A lysine in a loop, followed by a tyrosine and a proline, is the landmark of this site on the target, a VOC domain-containing protein from Candidatus Cloacimonadota. A 78-residue minibinder meets it with its second and third helices. All structures and outcomes here are computational predictions, and none has been checked by experiment.

Target sequence: MIKHVGLTITDPAEIKNFYQDVLGLNLKKEFTLSKELNQQIFGFYEEVPVTILSNGESEIEIFVTHIPARNNYSHLCIEVDDRKALVKKAKAHKYPCIVIERKFEPLVFIQDSFGNCFEIKDKKGHKLHSI

Starting binder: SKELVRRFERSANPQEQLLFKSALARYADARKADRKAGGKDPEKRARVESILRILAIQARAGGNEAAREIVRELRRQQ

This is the structural model for those sequences.
Amino acid sequence: MIKHVGLTITDPAEIKNFYQDVLGLNLKKEFTLSKELNQQIFGFYEEVPVTILSNGESEIEIFVTHIPARNNYSHLCIEVDDRKALVKKAKAHKYPCIVIERKFEPLVFIQDSFGNCFEIKDKKGHKLHSI
Amino acid sequence: SKELVRRFERSANPQEQLLFKSALARYADARKADRKAGGKDPEKRARVESILRILAIQARAGGNEAAREIVRELRRQQ
Repeated sequence: MIKHVGLTITDPAEIKNFYQDVLGLNLKKEFTLSKELNQQIFGFYEEVPVTILSNGESEIEIFVTHIPARNNYSHLCIEVDDRKALVKKAKAHKYPCIVIERKFEPLVFIQDSFGNCFEIKDKKGHKLHSI
Repeated sequence: SKELVRRFERSANPQEQLLFKSALARYADARKADRKAGGKDPEKRARVESILRILAIQARAGGNEAAREIVRELRRQQ
């Protein structure tokens, strides 16, 4: 079980603009990581604001810093109640949204302004209205 | 300008293009909404400013001179 994942952004406005407004995550907690702990854990001697967001099951810890993200394969796969609705929101808000059609199920990836990448899947079984 | 955008497209890798162009589209939408409100809605004005900051951050992170020039031009038009 993964309790949380840490992500980096370089402007705090993205918390509302993407994580709350598009991903639908809710604010759970805010705190500041001290320079001493940051140096010991991550190697950066600075205070860093941290915002914890949640969908009720998992948590994302967002670090707001000037340190740029690296271009790599890192991403999160999240399950949502209605993937089509989420894609519509991402497109309406003009965030990168890649939908790759496949024989069984499309691949869906969205990104925030800083390259944090999310693979989006529907929760199993919740799309059925037969019950 | 159109010439700056062409220079950006020739000099930026695909990921830089995706993020910057997406943010430019968000900026255009935010500017339109701000102008429609006559500059009298503080929330719409703040959104314009936040996206402009994001564009500047992206341009610096990518080291792309054309992108930095685009951001400077957008700031002059404010």

## Histidine at 26

The binder's Arg26, in helix 2, lies against the target's His93, Lys94 and Tyr95 and hydrogen-bonds to the Lys94 backbone and Ser113. What does Arg26→His do?

It is predicted to destabilize the complex greatly, leaving no reliable binding pose. Histidine is probably too short to bridge the two target loops as arginine does.

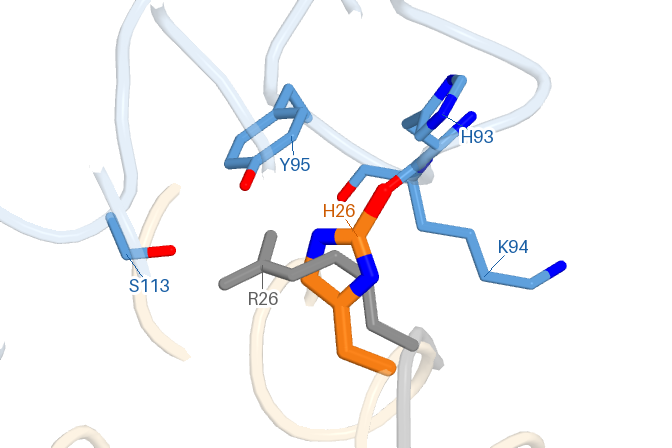
Arg26→His beside the target's His93, Lys94, Tyr95 and Ser113, with the old side chain gray, the new one orange and target residues blue. These views use one predicted model apiece and draw its polar contacts as dashes; the text counts only contacts that most of the models share.

## Tyrosine at 26

How does Arg26→Tyr fare against the same target residues, His93 to Tyr95 and Ser113?

This change is predicted to be very harmful, and the binder's placement becomes uncertain. A rigid ring with a hydroxyl likely cannot reproduce the hydrogen bonds of arginine's branched tip. The starting design stays.

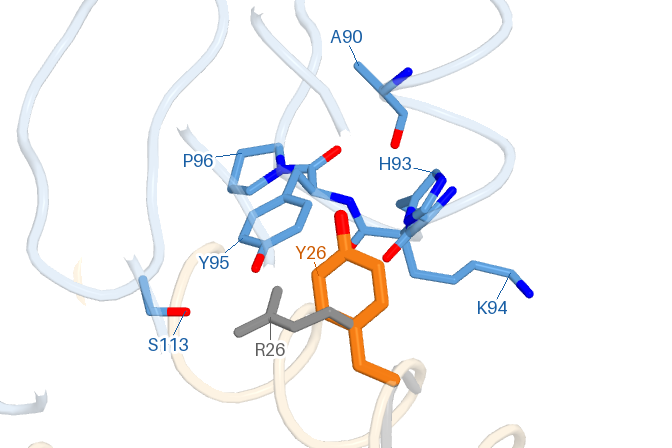
Arg26→Tyr, overlaid on the earlier pose, near the target's His93, Lys94, Tyr95 and Ser113.

## Tyrosine at 47

In helix 3, the binder's Arg47 hydrogen-bonds to the target's Asn17. What follows from Arg47→Tyr?

The change is predicted to stabilize the complex and is kept. Tyr47 rests against Asn17, which now hydrogen-bonds to the binder's Ser50. The binder's Ile54 and Ile57 also gain contact with the target's Phe114 and Asp11, respectively, suggesting that the ring lets helix 3 settle more closely.

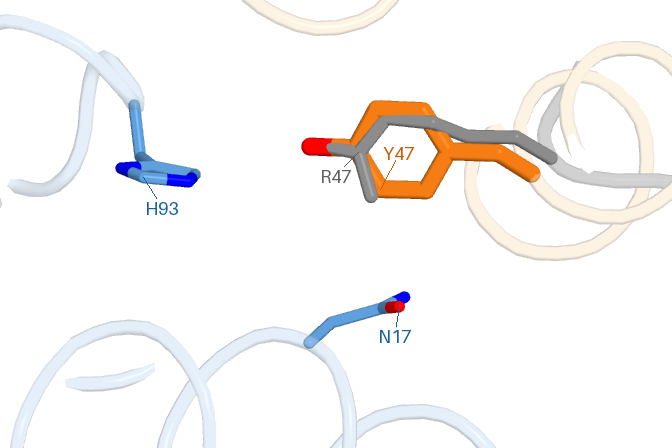
Arg47→Tyr with the target's Asn17 and His93.

## Positions 45, 68 and 77

The binder's Arg45, in helix 3, and Arg68 and Gln77, in helix 4, make no lasting contact with the target. What is the effect of Arg45→Leu/Arg68→Gln/Gln77→Glu?

The set is predicted to be harmless but brings no gain, so it is not kept. The new side chains also stay clear of the target, which may explain the tolerance, although the binder's Ile54 loses contact with the target's Ser113.

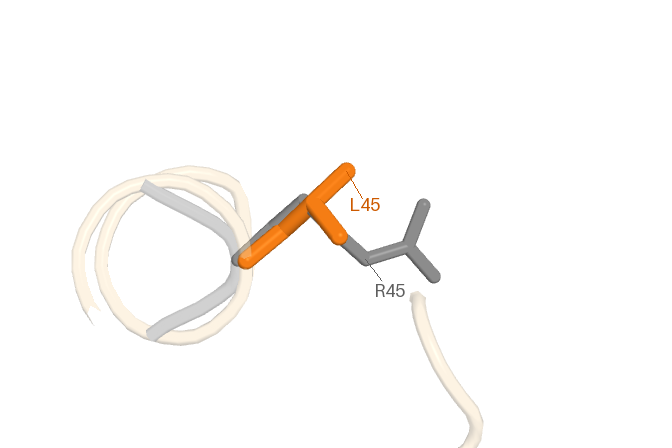
Arg45→Leu, with no target residue near enough to draw.

## Positions 15, 60 and 62

The binder's Gln15, in helix 2, hydrogen-bonds to the target's Gln111, while Arg60 and Gly62 in helix 3 have no regular partner. How does Gln15→Asn/Arg60→Lys/Gly62→Phe compare with the best design so far?

Together these changes are predicted to destabilize the complex, and they are dropped. Asn15 keeps the bond to Gln111 and the other two remain out of contact, but the binder's Ile54 comes away from the target's Phe114. Helix 3 may shift, though no single change can be blamed.

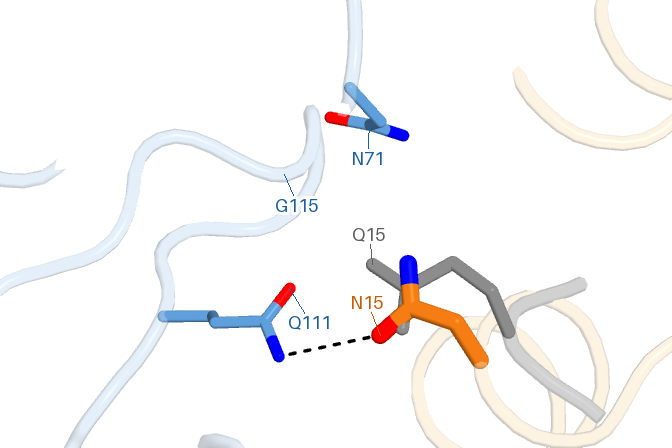
Gln15→Asn with the target's Asn71, Gln111 and Gly115.

## Valine at 54

The binder's Ile54, in helix 3, touches the target's Asp11, Ser113 and Phe114. What happens with Ile54→Val?

Removing this one methyl group is predicted to be helpful, and valine is carried forward. It keeps Ser113 and Phe114 and gives up Asp11, against which the binder's Arg53 now packs. Valine may fill the space without crowding the charged aspartate.

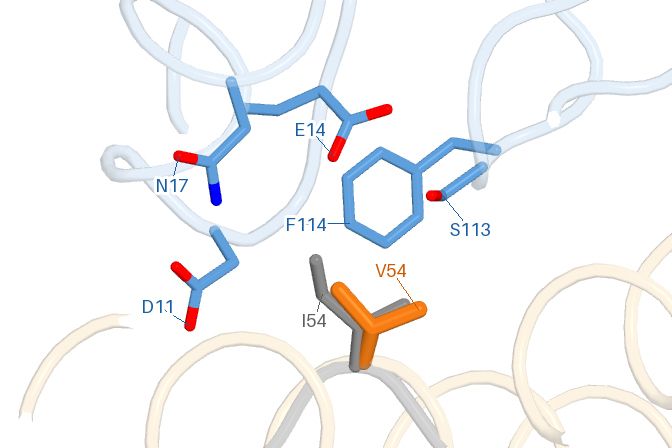
Ile54→Val with the target's Asp11, Ser113 and Phe114.

## Positions 19, 61 and 68

The binder's Leu19, in helix 2, sits against the target's Gly115, while Ala61 in helix 3 and Arg68 make no steady contact. What comes of Leu19→Arg/Ala61→Asp/Arg68→Leu?

The combination is predicted to stabilize the complex and becomes the best design so far. Arg19 stays against Gly115 and adds a hydrogen bond to the target's Gln111. Asp61 reaches the target's Pro68, and Leu68 stays out of the interface. The added contacts plausibly account for the gain, but this design cannot divide the credit.

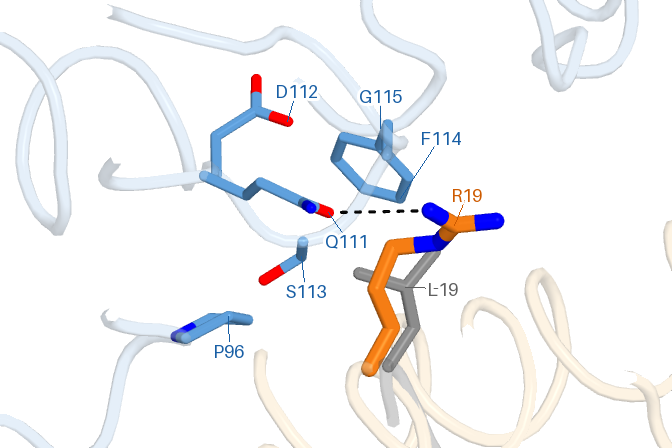
Leu19→Arg with the target's Gln111, Asp112, Ser113, Phe114 and Gly115.

## Alanine at 54

The binder's Val54 touches the target's Ser113 and Phe114. What does Val54→Ala bring?

A less stable complex is predicted, so valine stays. Alanine still meets Phe114 but no longer reaches Ser113. The space seems to suit a middle size, with isoleucine a little large and alanine too small.

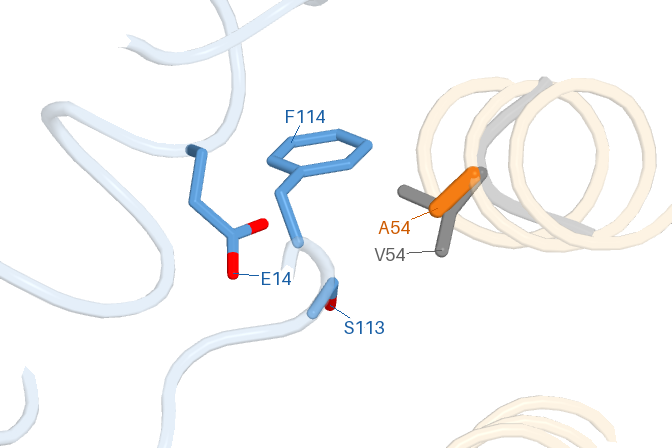
Val54→Ala with the target's Glu14, Ser113 and Phe114.

## Positions 15, 29 and 53

The binder's Gln15 bonds to the target's Gln111, its Asp29 in helix 2 forms a salt bridge with Lys94, and its Arg53 in helix 3 forms another with Asp11. How does Gln15→Glu/Asp29→Glu/Arg53→Phe fare?

It is predicted to be severely harmful and is set aside. No dependable pose emerges. Phenylalanine cannot pair with Asp11's charge, Glu15 cannot donate a hydrogen bond as an amide does, and Glu29 moves its charge outward. Any of these could contribute.

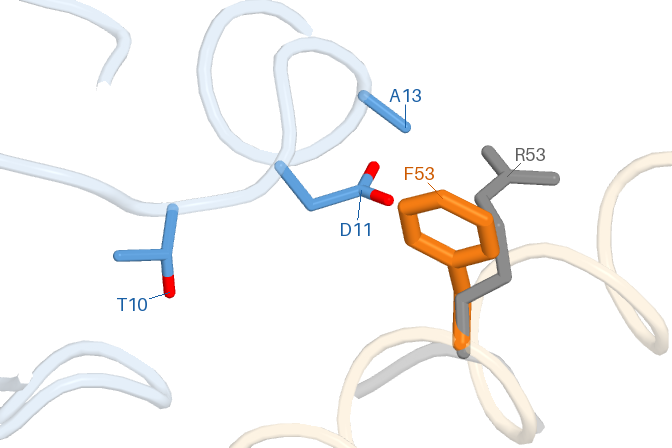
Arg53→Phe, overlaid on the earlier pose, near the target's Thr10, Asp11 and Ala13.

## Leucine at 34

The binder's Asp34, in helix 2, has no steady partner on the target. What is the effect of Asp34→Leu?

The change is predicted to be helpful and joins the best design so far. Leu34 has no such partner either, so contacts do not explain the gain. Leucine favors helices more than aspartate does and may steady the binder's own fold.

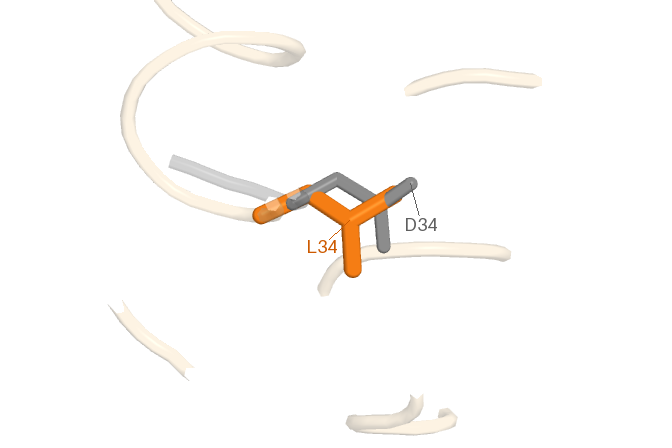
Asp34→Leu, with no target residue within drawing range.

## Valine at 26

The binder's Arg26 now lies along the target's Lys94 and Tyr95, still bonded to the Lys94 backbone and Ser113. What does Arg26→Val do?

Strong destabilization is predicted, with no trustworthy pose, and arginine stays. Valine is short and its side chain forms no hydrogen bonds, so it presumably leaves both partners unserved.

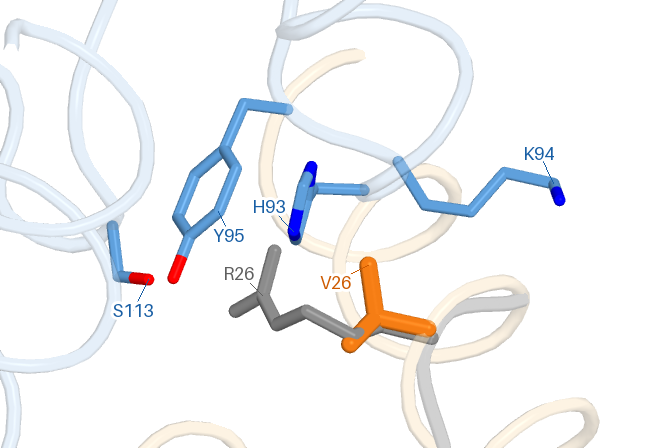
Arg26→Val, overlaid on the earlier pose, near the target's His93, Lys94, Tyr95 and Ser113.

## Tyrosine at 26 in a new setting

The binder has changed around Arg26, which still contacts the target's Lys94, Tyr95 and Ser113. How does Arg26→Tyr fare here?

Once more it is predicted to be very harmful, and the pose is unresolved. The gains elsewhere apparently cannot make up for losing arginine's link between the loops.

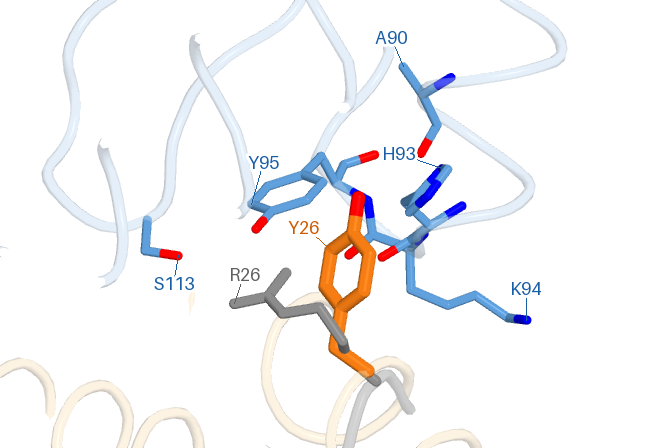
Arg26→Tyr, overlaid on the earlier pose, near the target's Ala90, His93, Lys94, Tyr95 and Ser113.

## Positions 18, 19 and 61

The binder's Leu18, in helix 2, rests on the target's Pro96 and Ile98. Its Arg19 meets Gln111 and Gly115, and its Asp61 touches Pro68 and now hydrogen-bonds to His66. What follows from Leu18→Phe/Arg19→Lys/Asp61→Met?

The complex is predicted to be far less stable, with no convincing placement of the binder, and the set is dropped. Phenylalanine adds bulk, lysine lacks arginine's broad tip, and methionine is a poor partner for a hydrogen bond. Their separate effects cannot be read from this design.

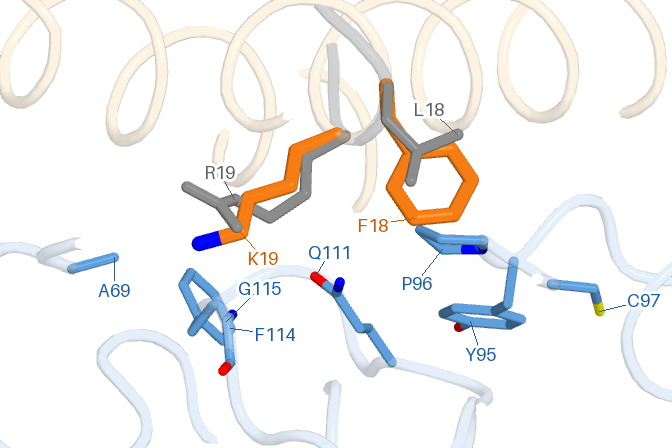
Arg19→Lys and Leu18→Phe, overlaid on the earlier pose, near the target's Pro96, Gln111, Phe114 and Gly115.

## Isoleucine at 25

In helix 2, the binder's Ala25 sits against the target's Lys94. What happens with Ala25→Ile?

This is predicted to be harmful, and alanine stays. Ile25 touches the same lysine and finds no new partner. The contacts show no clear cause, though the branched side chain may crowd Lys94.

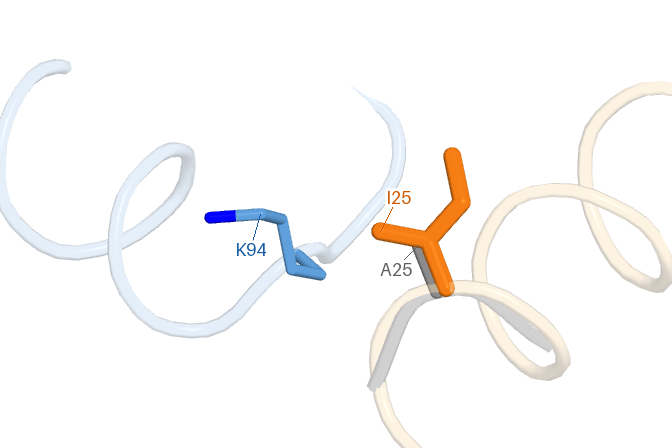
Ala25→Ile with the target's Lys94.

## Lysine at 18

The binder's Leu18 covers the target's Pro96 and Ile98. What does Leu18→Lys do?

It is predicted to destabilize the complex sharply and is not kept. Lys18 still touches both residues, but the binder's Asp61 loses its bond to the target's His66. Placing a charge against this nonpolar patch is probably costly even when the contacts persist.

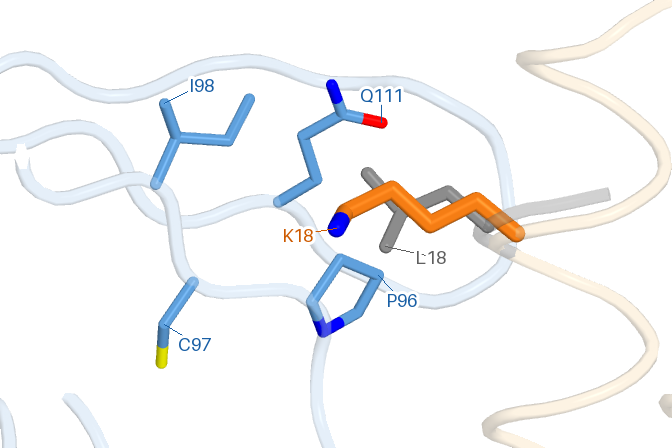
Leu18→Lys with the target's Pro96, Cys97, Ile98 and Gln111.

## Lysine at 19

The binder's Arg19 bonds to the target's Gln111 and lies against Gly115. How does Arg19→Lys fare on its own?

Although the charge is preserved, the change is predicted to be very harmful and is dropped. Lys19 only grazes the target's Asn71, Pro96 and Gln111, and the binder's Asp61 leaves the target's Pro68. Arginine's flat, hydrogen-bonding tip seems to matter more than charge alone. This change could by itself explain the earlier result for the set containing it.

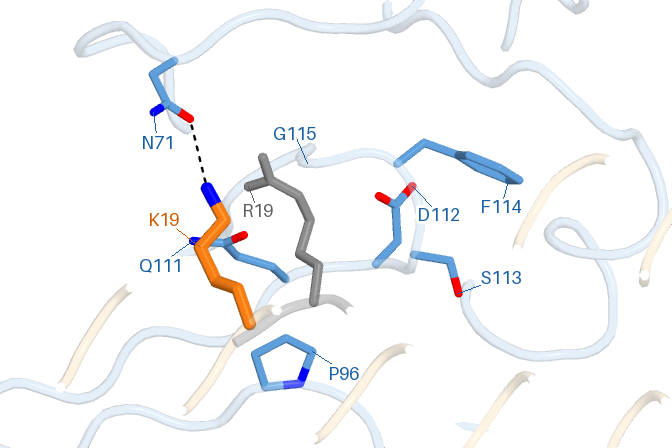
Arg19→Lys with the target's Asn71, Pro96, Gln111 and Gly115.

## Positions 15, 19 and 66

The binder's Gln15 and Arg19 both bond to the target's Gln111, with Arg19 also against Gly115, while its Ala66 in helix 4 makes no steady contact. What comes of Gln15→Asn/Arg19→Gln/Ala66→Pro?

A large loss of stability is predicted, and the set is discarded. Asn15 and Gln19 both bond to Gln111, and Gln19 trades Gly115 for contact with Ser113 and a bond to the Asp112 backbone. The binder's Asp61 loses its bond to His66. Pro66 stays off the target but could distort its helix, so the cause remains uncertain.

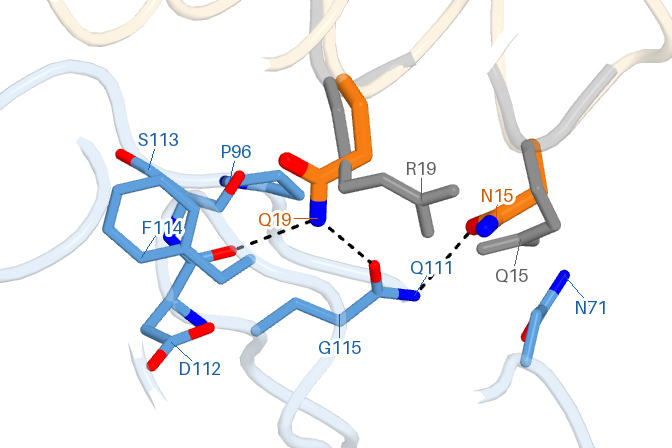
Arg19→Gln and Gln15→Asn with the target's Gln111, Asp112, Ser113 and Gly115.

## Lysine at 26

The binder's Arg26 links the target's Lys94 backbone to Ser113 while lying along Lys94 and Tyr95. What does Arg26→Lys do?

This too is predicted to be very harmful, so arginine stays. Lys26 still lies along Lys94 and Tyr95, but bonds to the His93 backbone in place of arginine's partners. The binder's Val54 regains the target's Phe114, which it had left, while its Asp61 loses the bond to His66. Length and charge appear insufficient without a tip that can hold both loops.

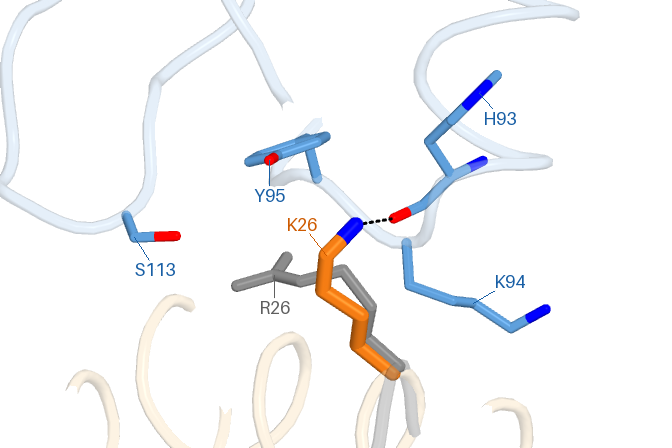
Arg26→Lys with the target's His93, Lys94, Tyr95 and Ser113.

## What the target wants

The best design overall carries Leu19→Arg/Asp34→Leu/Arg47→Tyr/Ile54→Val/Ala61→Asp/Arg68→Leu. It is predicted to form a far more stable complex than the starting binder, with a confidently modelled interface.

Final binder: SKELVRRFERSANPQEQLRFKSALARYADARKALRKAGGKDPEKRAYVESILRVLAIQARDGGNEAALEIVRELRRQQ

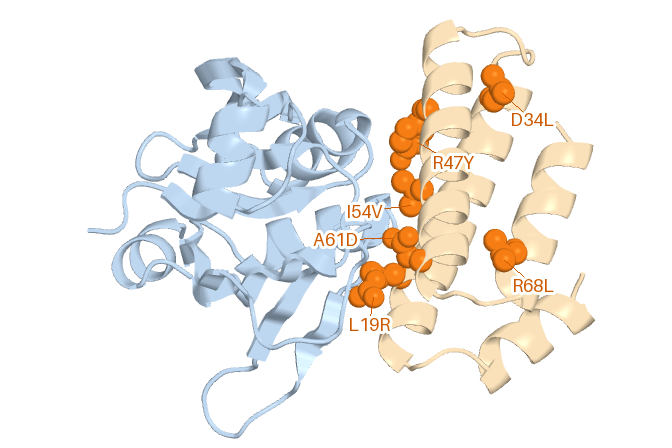
The whole final complex, with the target pale blue, the binder pale orange and side chains that differ from the start as orange spheres.

On the binder's helix 2, the predictions favor arginine at 26, bridging the target's Lys94 backbone and Ser113, and arginine at 19, against Gln111 and Gly115. They also favor nonpolar leucine at 18 over Pro96 and Ile98, and small alanine at 25 beside Lys94. Away from the interface, leucine is preferred to aspartate at 34.

On helix 3, they favor tyrosine at 47 against the target's Asn17 and medium-sized valine at 54 by Ser113. The binder's Asp61 meets His66 and Pro68, and its Gln15, Asp29 and Arg53 pair with Gln111, Lys94 and Asp11, though none of these four is tested alone.

The predictions argue against replacing the arginine at 19 or 26, even with lysine, and against a charge at 18, extra bulk at 25 or shrinking 54 to alanine.